Side-chain changes in a minibinder designed against RimM

The target was the ribosome maturation factor RimM from Bacillota: MLQQYLEAGRIVGTHGVKGELRIEPWCDSAEFLSQFRTLYWDPNGTSAVKVLSGRVHKRLLLATLEGVTSATQGDTLRGRVLYLSRADVRLPKGTWFVQDLLGLTVLDVDTGKEYGKLTDILKTGANDVYQVTSPEGKTYLVPSIPQVVLERDPEGGVVKIRPIKGIFDDED

The starting design was a helical minibinder of 84 residues: SIPIEEQYKKLKKKMSKKDKEILKRIIKKFMKKYRKLKKEGKLNKKELEKLYQEAIKEAEEKLPGYDQDEIFALIYFEIIKGLN

A model of the two together, with the target as the first chain:
Amino acid sequence: MLQQYLEAGRIVGTHGVKGELRIEPWCDSAEFLSQFRTLYWDPNGTSAVKVLSGRVHKRLLLATLEGVTSATQGDTLRGRVLYLSRADVRLPKGTWFVQDLLGLTVLDVDTGKEYGKLTDILKTGANDVYQVTSPEGKTYLVPSIPQVVLERDPEGGVVKIRPIKGIFDDED
Amino acid sequence: SIPIEEQYKKLKKKMSKKDKEILKRIIKKFMKKYRKLKKEGKLNKKELEKLYQEAIKEAEEKLPGYDQDEIFALIYFEIIKGLN
């Protein structure tokens, strides 16, 4: 089951006298994190906080949170973890969180054959490569492109592929 | 869209001899490092990821007439051929 609230980052300090917070992102980047207008103080989403403003500085988000109006108040929050709601995430079509894909069962879209589990995703600088591990422990490299990976269903626990020749060729 | 295997074959067919030699050298470097890491028992996700990144970065620098999807197809298929 997918977690509905994700660890977004940690408050690592303050900036200025008006309570602007220095937030270390624990997600993709400070730029990604800067798009959220609501964050949460808890992993269950019961304690929301409004992000009044935010700007990226190097690898940190400098943000003003509602109710945090002084450096003294901000300093008390050092070390606090902020969460984001999955419902607030707007991913480009055809993108997924890596953590939602790891461990899914990889099936042939045409036959239903189980190839194994998606155990790693390799960041190549271009298209990602899925590492699929068979029940026997062999690993295979599957290109994460639309004609090969046809369905990603984290809720259903599966990734459906149509492999090209040579990917799962283990005849000796 | 065009199947990636056909895309790769079309790319290889239209590549100049110079570009093919550049690609061949990049793949040779990849395979040499890959085999060394495997022999030493040090091949893992992090090291394999790094090898892919190095090959793709070098291809982007030395094959400027190809876009990122074309670079990926060339590198991926040549690596798979070399691993088999």

The site on RimM combined strands and loops. One stretch ran from Asp120 and Leu122 through a loop, Lys123 to Asn127, and on to Val129. Leu141 and Pro143 offered nonpolar surface on a strand, and further loops carried Ile145, Gln147 and Ile164. The binder faced the site mainly with its third and fourth helices, while its N-terminal end reached those further loops.

All structures and binding outcomes here were computed rather than measured. Each mutant was made from, and compared with, the baseline, meaning the best design up to that point.

E49I appeared highly detrimental to predicted binding. In the starting design, Glu49 on the binder's third helix lay against target Leu122 and Lys123 and formed a hydrogen bond to the Lys123 backbone. With isoleucine there, the binder could not be placed reliably on the target. An isoleucine side chain cannot make that hydrogen bond, which may explain the loss.

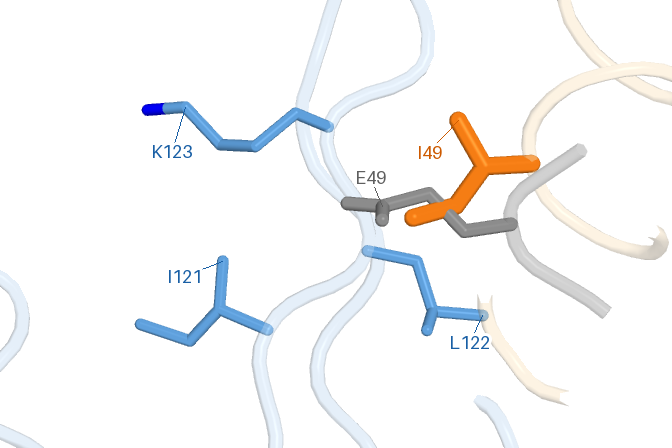
E49I beside target Ile121, Leu122 and Lys123, with the old side chain in gray, the new one in orange and target residues in blue. Each close-up shows one of several predicted models, with close polar atoms joined by dashes; only those that persist from model to model count as bonds in the text.

E49D/L83F was evaluated next, and the prediction was strongly unfavorable. No trustworthy bound arrangement emerged. Aspartate kept the charge of Glu49 but was a carbon shorter, perhaps too short to reach the target backbone. Leu83, on the binder's fourth helix, had only grazed target Leu141, and the effect of enlarging it could not be separated out.

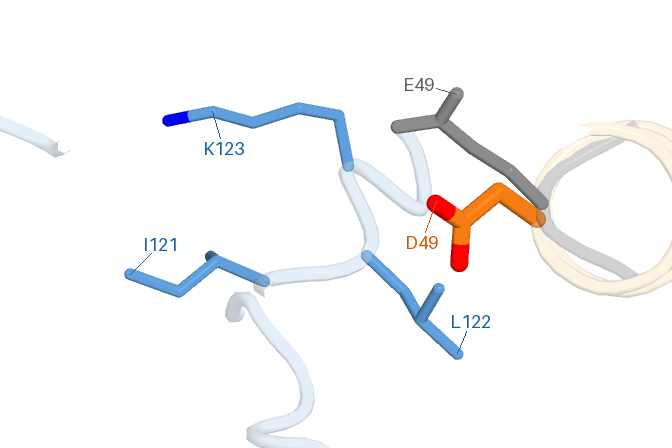
E49D near target Ile121, Leu122 and Lys123, with the mutant laid onto the earlier design's pose.

The E49W/I56Q mutant was expected to bind far more weakly than the baseline, and its position on RimM was uncertain. Tryptophan put a bulky ring where the glutamate had accepted a hydrogen bond, while glutamine replaced a nonpolar third-helix residue that had rested on target Thr124 and Ala126. Either change could have contributed, though replacing Glu49 alone had already been enough for a loss this large.

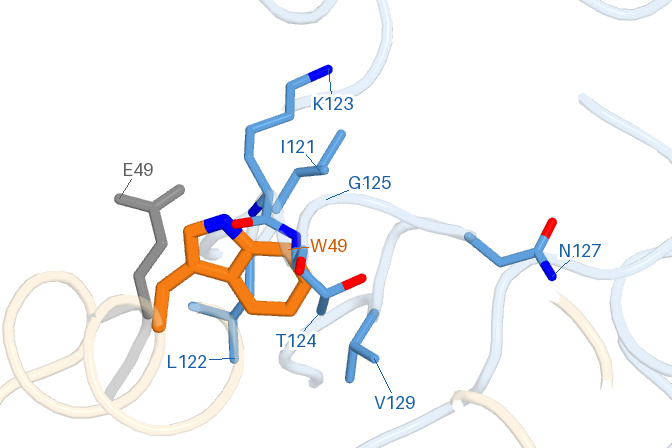
E49W laid onto the earlier design's pose, with target Ile121 through Gly125, Asn127 and Val129.

With D69E, the predicted affinity stayed about where it was. Asp69, on the binder's fourth helix, had only brushed target Asn127, and the longer glutamate found no lasting partner. Exchanging one acid for another at the rim seemed to matter little, and the change was not kept.

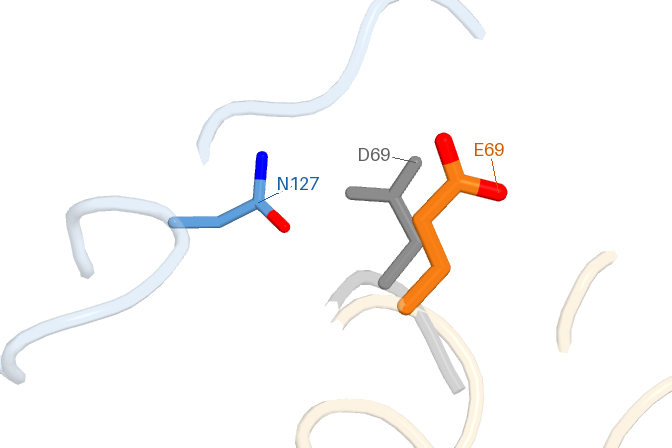
D69E beside target Asn127.

For K45I/E49D, the computed affinity showed a steep decline from the baseline. Lys45, on the binder's third helix, had sat against target Asp120, so isoleucine removed a positive charge from beside an acid. The mutant gave no dependable complex to inspect. It shared E49D with an earlier poor mutant, which cast suspicion on the shortened acid, although that change was never tested alone.

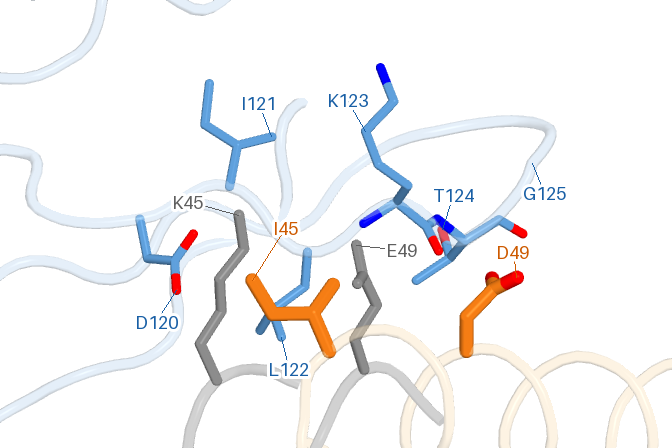
K45I/E49D along the target stretch from Asp120 to Gly125.

I4R probably left the binder holding the target less tightly, according to the prediction. Ile4, on the first helix, had nestled against target Ile145 and Ile164, with a backbone hydrogen bond to Gln147. Arginine retained only the Ile164 contact, suggesting that a long, charged side chain suited this nonpolar patch poorly. Binder Ile2 also lost its bond to Gln147, and binder Tyr52 left target Leu141. New contacts from binder Lys45 and Phe72 apparently did not compensate.

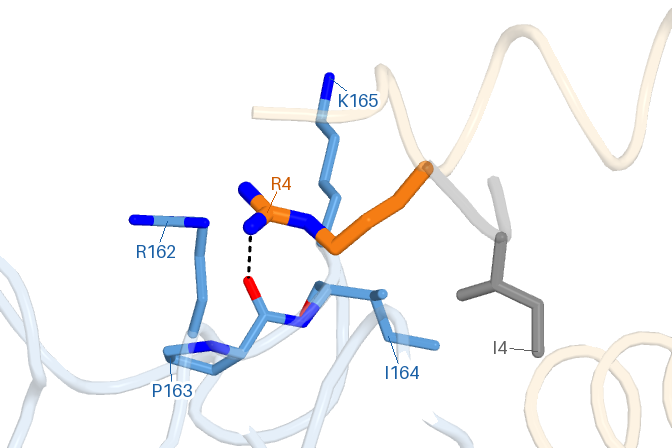
I4R near target Arg162, Pro163, Ile164 and Lys165, with the old binder laid onto the new pose.

Y76V appeared inconsequential for modelled binding. Tyr76, on the binder's fourth helix, had touched target Pro143 and hydrogen-bonded to the Leu141 backbone, and valine kept just the Pro143 contact. The binder's N-terminal end also let go of target Ile145 and Gln147. Meanwhile, binder Glu5 and Lys45 gained hydrogen bonds to the backbones of target Lys165 and Ile121, respectively. Gains and losses may have cancelled, and the tyrosine stayed.

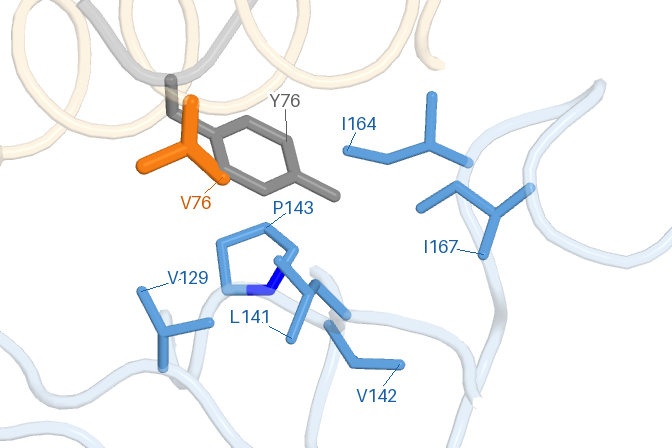
Y76V among target Val129, Leu141, Val142, Pro143, Ile164 and Ile167.

When Q53T was evaluated, the computed effect on binding was unfavorable. Gln53, a helical turn from Glu49, had also bonded to the backbone of target Lys123 while lying against Thr124. The mutant could not be positioned with confidence. Threonine is polar too, but it is short and less suited to a helix, so it plausibly could not stand in for glutamine.

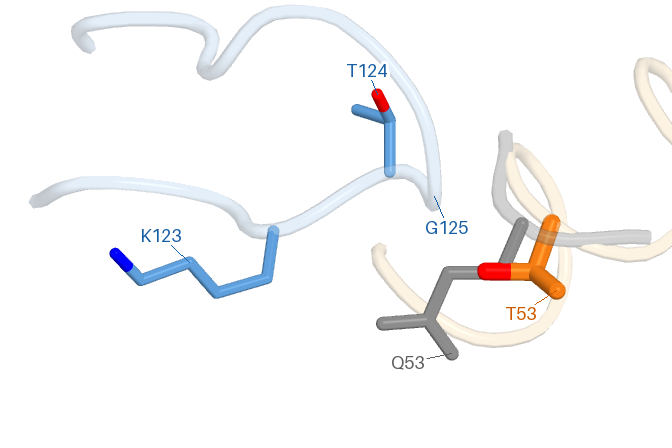
Q53T beside target Lys123, Thr124 and Gly125.

The Y52F mutant was expected to bind more strongly than the baseline. Tyr52, on the binder's third helix, had contacted target Leu122, Thr124 and Leu141, and phenylalanine held on to Thr124 and Leu141. No added contact accounted for the gain, but removing the hydroxyl may have spared the cost of burying a polar group against a largely nonpolar surface. This mutant became the baseline.

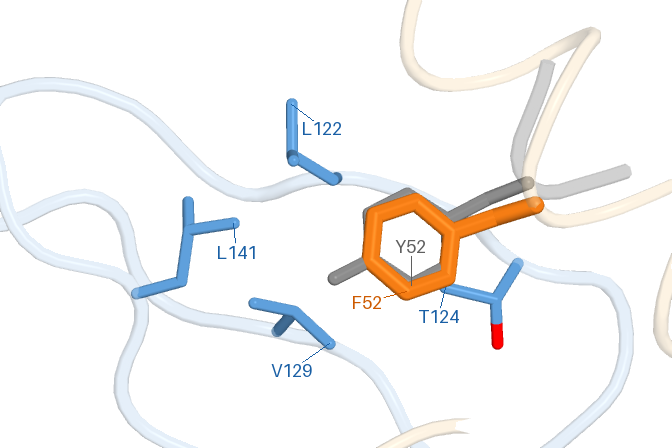
Y52F among target Leu122, Thr124, Val129 and Leu141.

With E5D added, the predicted affinity rose. Glu5, on the binder's first helix, had only skimmed target Ile164 and Lys165, and aspartate made no persistent contact, but the binder shifted on the target. Its Lys45 gained a hydrogen bond to the backbone of target Ile121, its Gln53 formed a backbone-to-backbone bond with Thr124, and its Tyr76 bonded to Thr124 as well.

In exchange, binder Ile4, Phe52 and Ile56 lost their packing against target Ile145, Leu141 and Thr124, respectively. The benefit therefore seemed indirect, arising from the new seating. E5D was carried forward with Y52F.

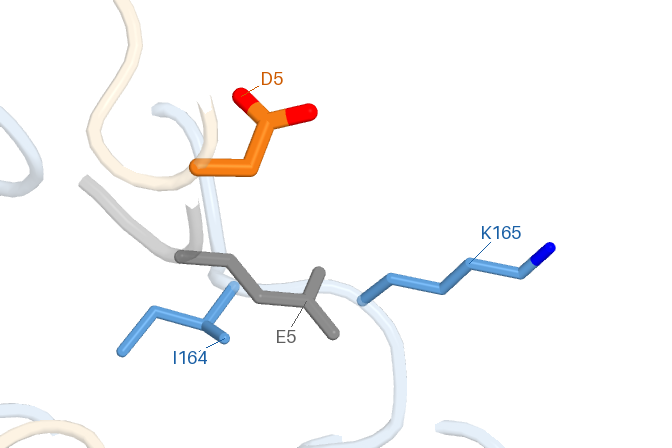
E5D near target Ile164 and Lys165.

For Y8F/L83I, the computed affinity marked an improvement over the baseline. Binder Tyr8, on the first helix, had made no stable contact, whereas phenylalanine lightly touched target Ile164. Ile83 settled against target Leu141, which leucine had only grazed, and neighboring binder Asn84 gained contact with target Tyr140 and a hydrogen bond to the Ile167 backbone. A closer nonpolar fit was a plausible reason, but neither change could be credited alone. Both joined the baseline.

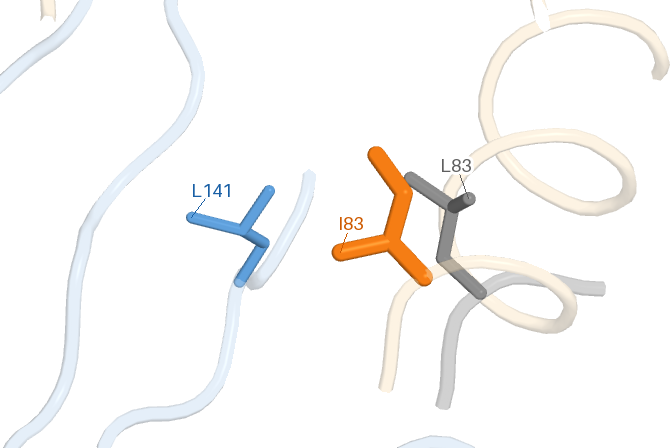
L83I beside target Leu141.

E49Y/F52N probably loosened the binder's grip a great deal, going by the prediction, and no credible bound position was found. In the baseline, Glu49 still bonded to the backbone of target Lys123, and Phe52 by now covered target Thr124, Val129 and Leu141. The mutant put a ring in place of the acid and a small polar group in place of the ring, likely mismatching both surfaces.

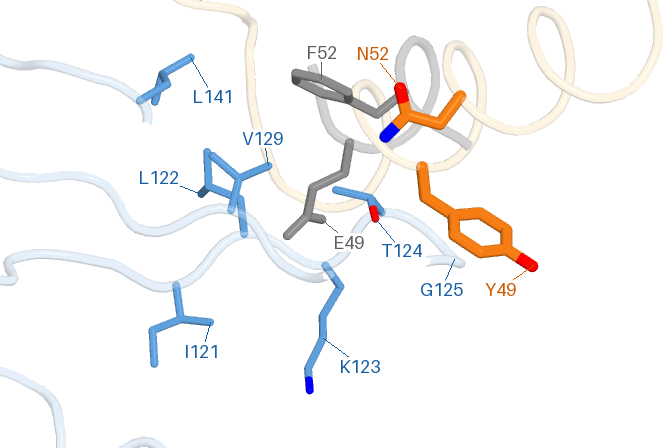
E49Y/F52N with target Ile121 through Gly125, Val129 and Leu141.

N84Q appeared to make little difference to predicted binding. At the binder's C-terminus, glutamine reproduced the asparagine's contact with target Tyr140 and its hydrogen bonds to the Leu141 and Ile167 backbones. The chain end seemed able to accommodate either amide, although binder Ile80 and Ile83 lost their respective contacts with target Val129 and Leu141. Asn84 was retained.

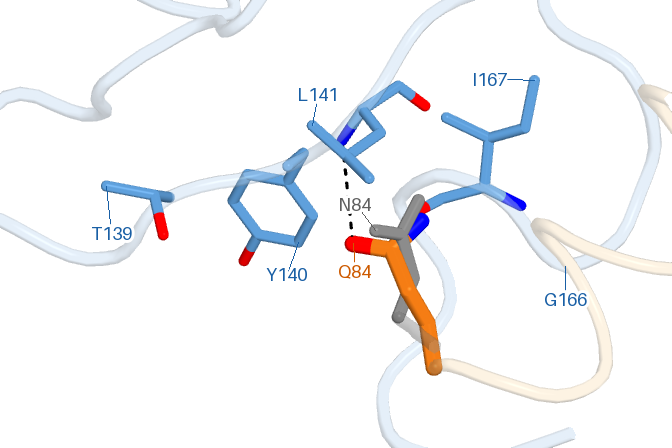
N84Q among target Thr139, Tyr140, Leu141, Gly166 and Ile167.

I56Q/F72Q was evaluated, and the predicted effect was unfavorable. Binder Ile56 and Phe72, on the third and fourth helices, had both leaned on target Ala126. Gln56 touched Gly125 and Ala126 and bonded to the Ala126 backbone, but Gln72 made no lasting contact. Binder Tyr76 traded its hold on Ala126 for a bond to the Thr124 backbone, and binder Gln53 lost its backbone bond there. The new hydrogen bonds apparently did not repay the loss of nonpolar cover around this loop, though the blame could not be assigned to either change.

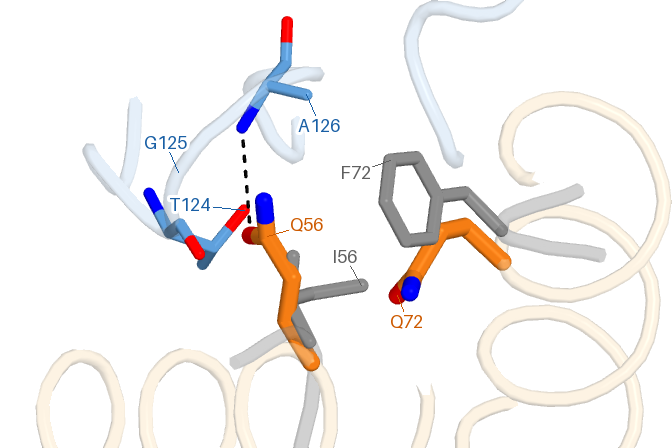
I56Q/F72Q around target Thr124, Gly125 and Ala126.

The Q7R mutant was expected to bind on par with the baseline. Gln7, on the binder's first helix, had hydrogen-bonded to target Gln147, which arginine only brushed. That bond presumably contributed little, as is common when water can take over from a polar partner. The change was not adopted.

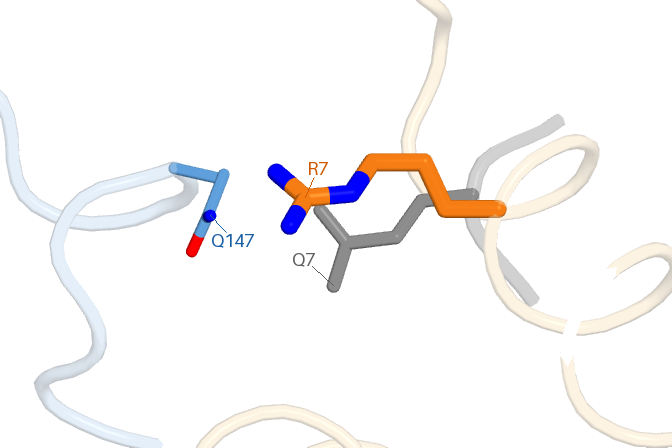
Q7R beside target Gln147.

The best design overall was E5D/Y8F/Y52F/L83I, which had a confidently modelled interface and was predicted to bind far better than the start. Its sequence was: SIPIDEQFKKLKKKMSKKDKEILKRIIKKFMKKYRKLKKEGKLNKKELEKLFQEAIKEAEEKLPGYDQDEIFALIYFEIIKGIN

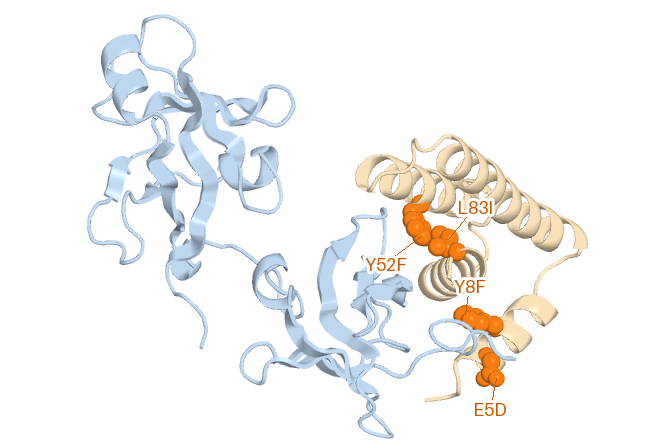
The whole final complex, with the target in pale blue, the binder in pale orange and the side chains that differ from the start as orange spheres.

Taken together, the predictions favored a binder whose third helix reached the backbone of RimM's Lys123 with long polar side chains, glutamate at position 49 and glutamine at 53. Beside them, they preferred phenylalanine to tyrosine at 52, over target Thr124, Val129 and Leu141. Binder Lys45 completed this face of the final model with a salt bridge to target Asp120, although its contribution was never isolated.

Around that center, the predictions favored nonpolar binder residues: Ile4 against target Ile164, Ile56 and Phe72 together at Ala126, and the pairing of Phe8 near Ile164 with Ile83 on Leu141. The shorter acid did better at position 5, seemingly by altering how the binder sat. Positions 7, 69 and 84 tolerated the polar replacements tried. Tyr76 made extensive contacts in the final model, so its earlier tolerance of valine might not carry over. What the predictions argued against was arginine at 4, a shortened side chain at 53, glutamines at both 56 and 72 and, above all, giving up Glu49.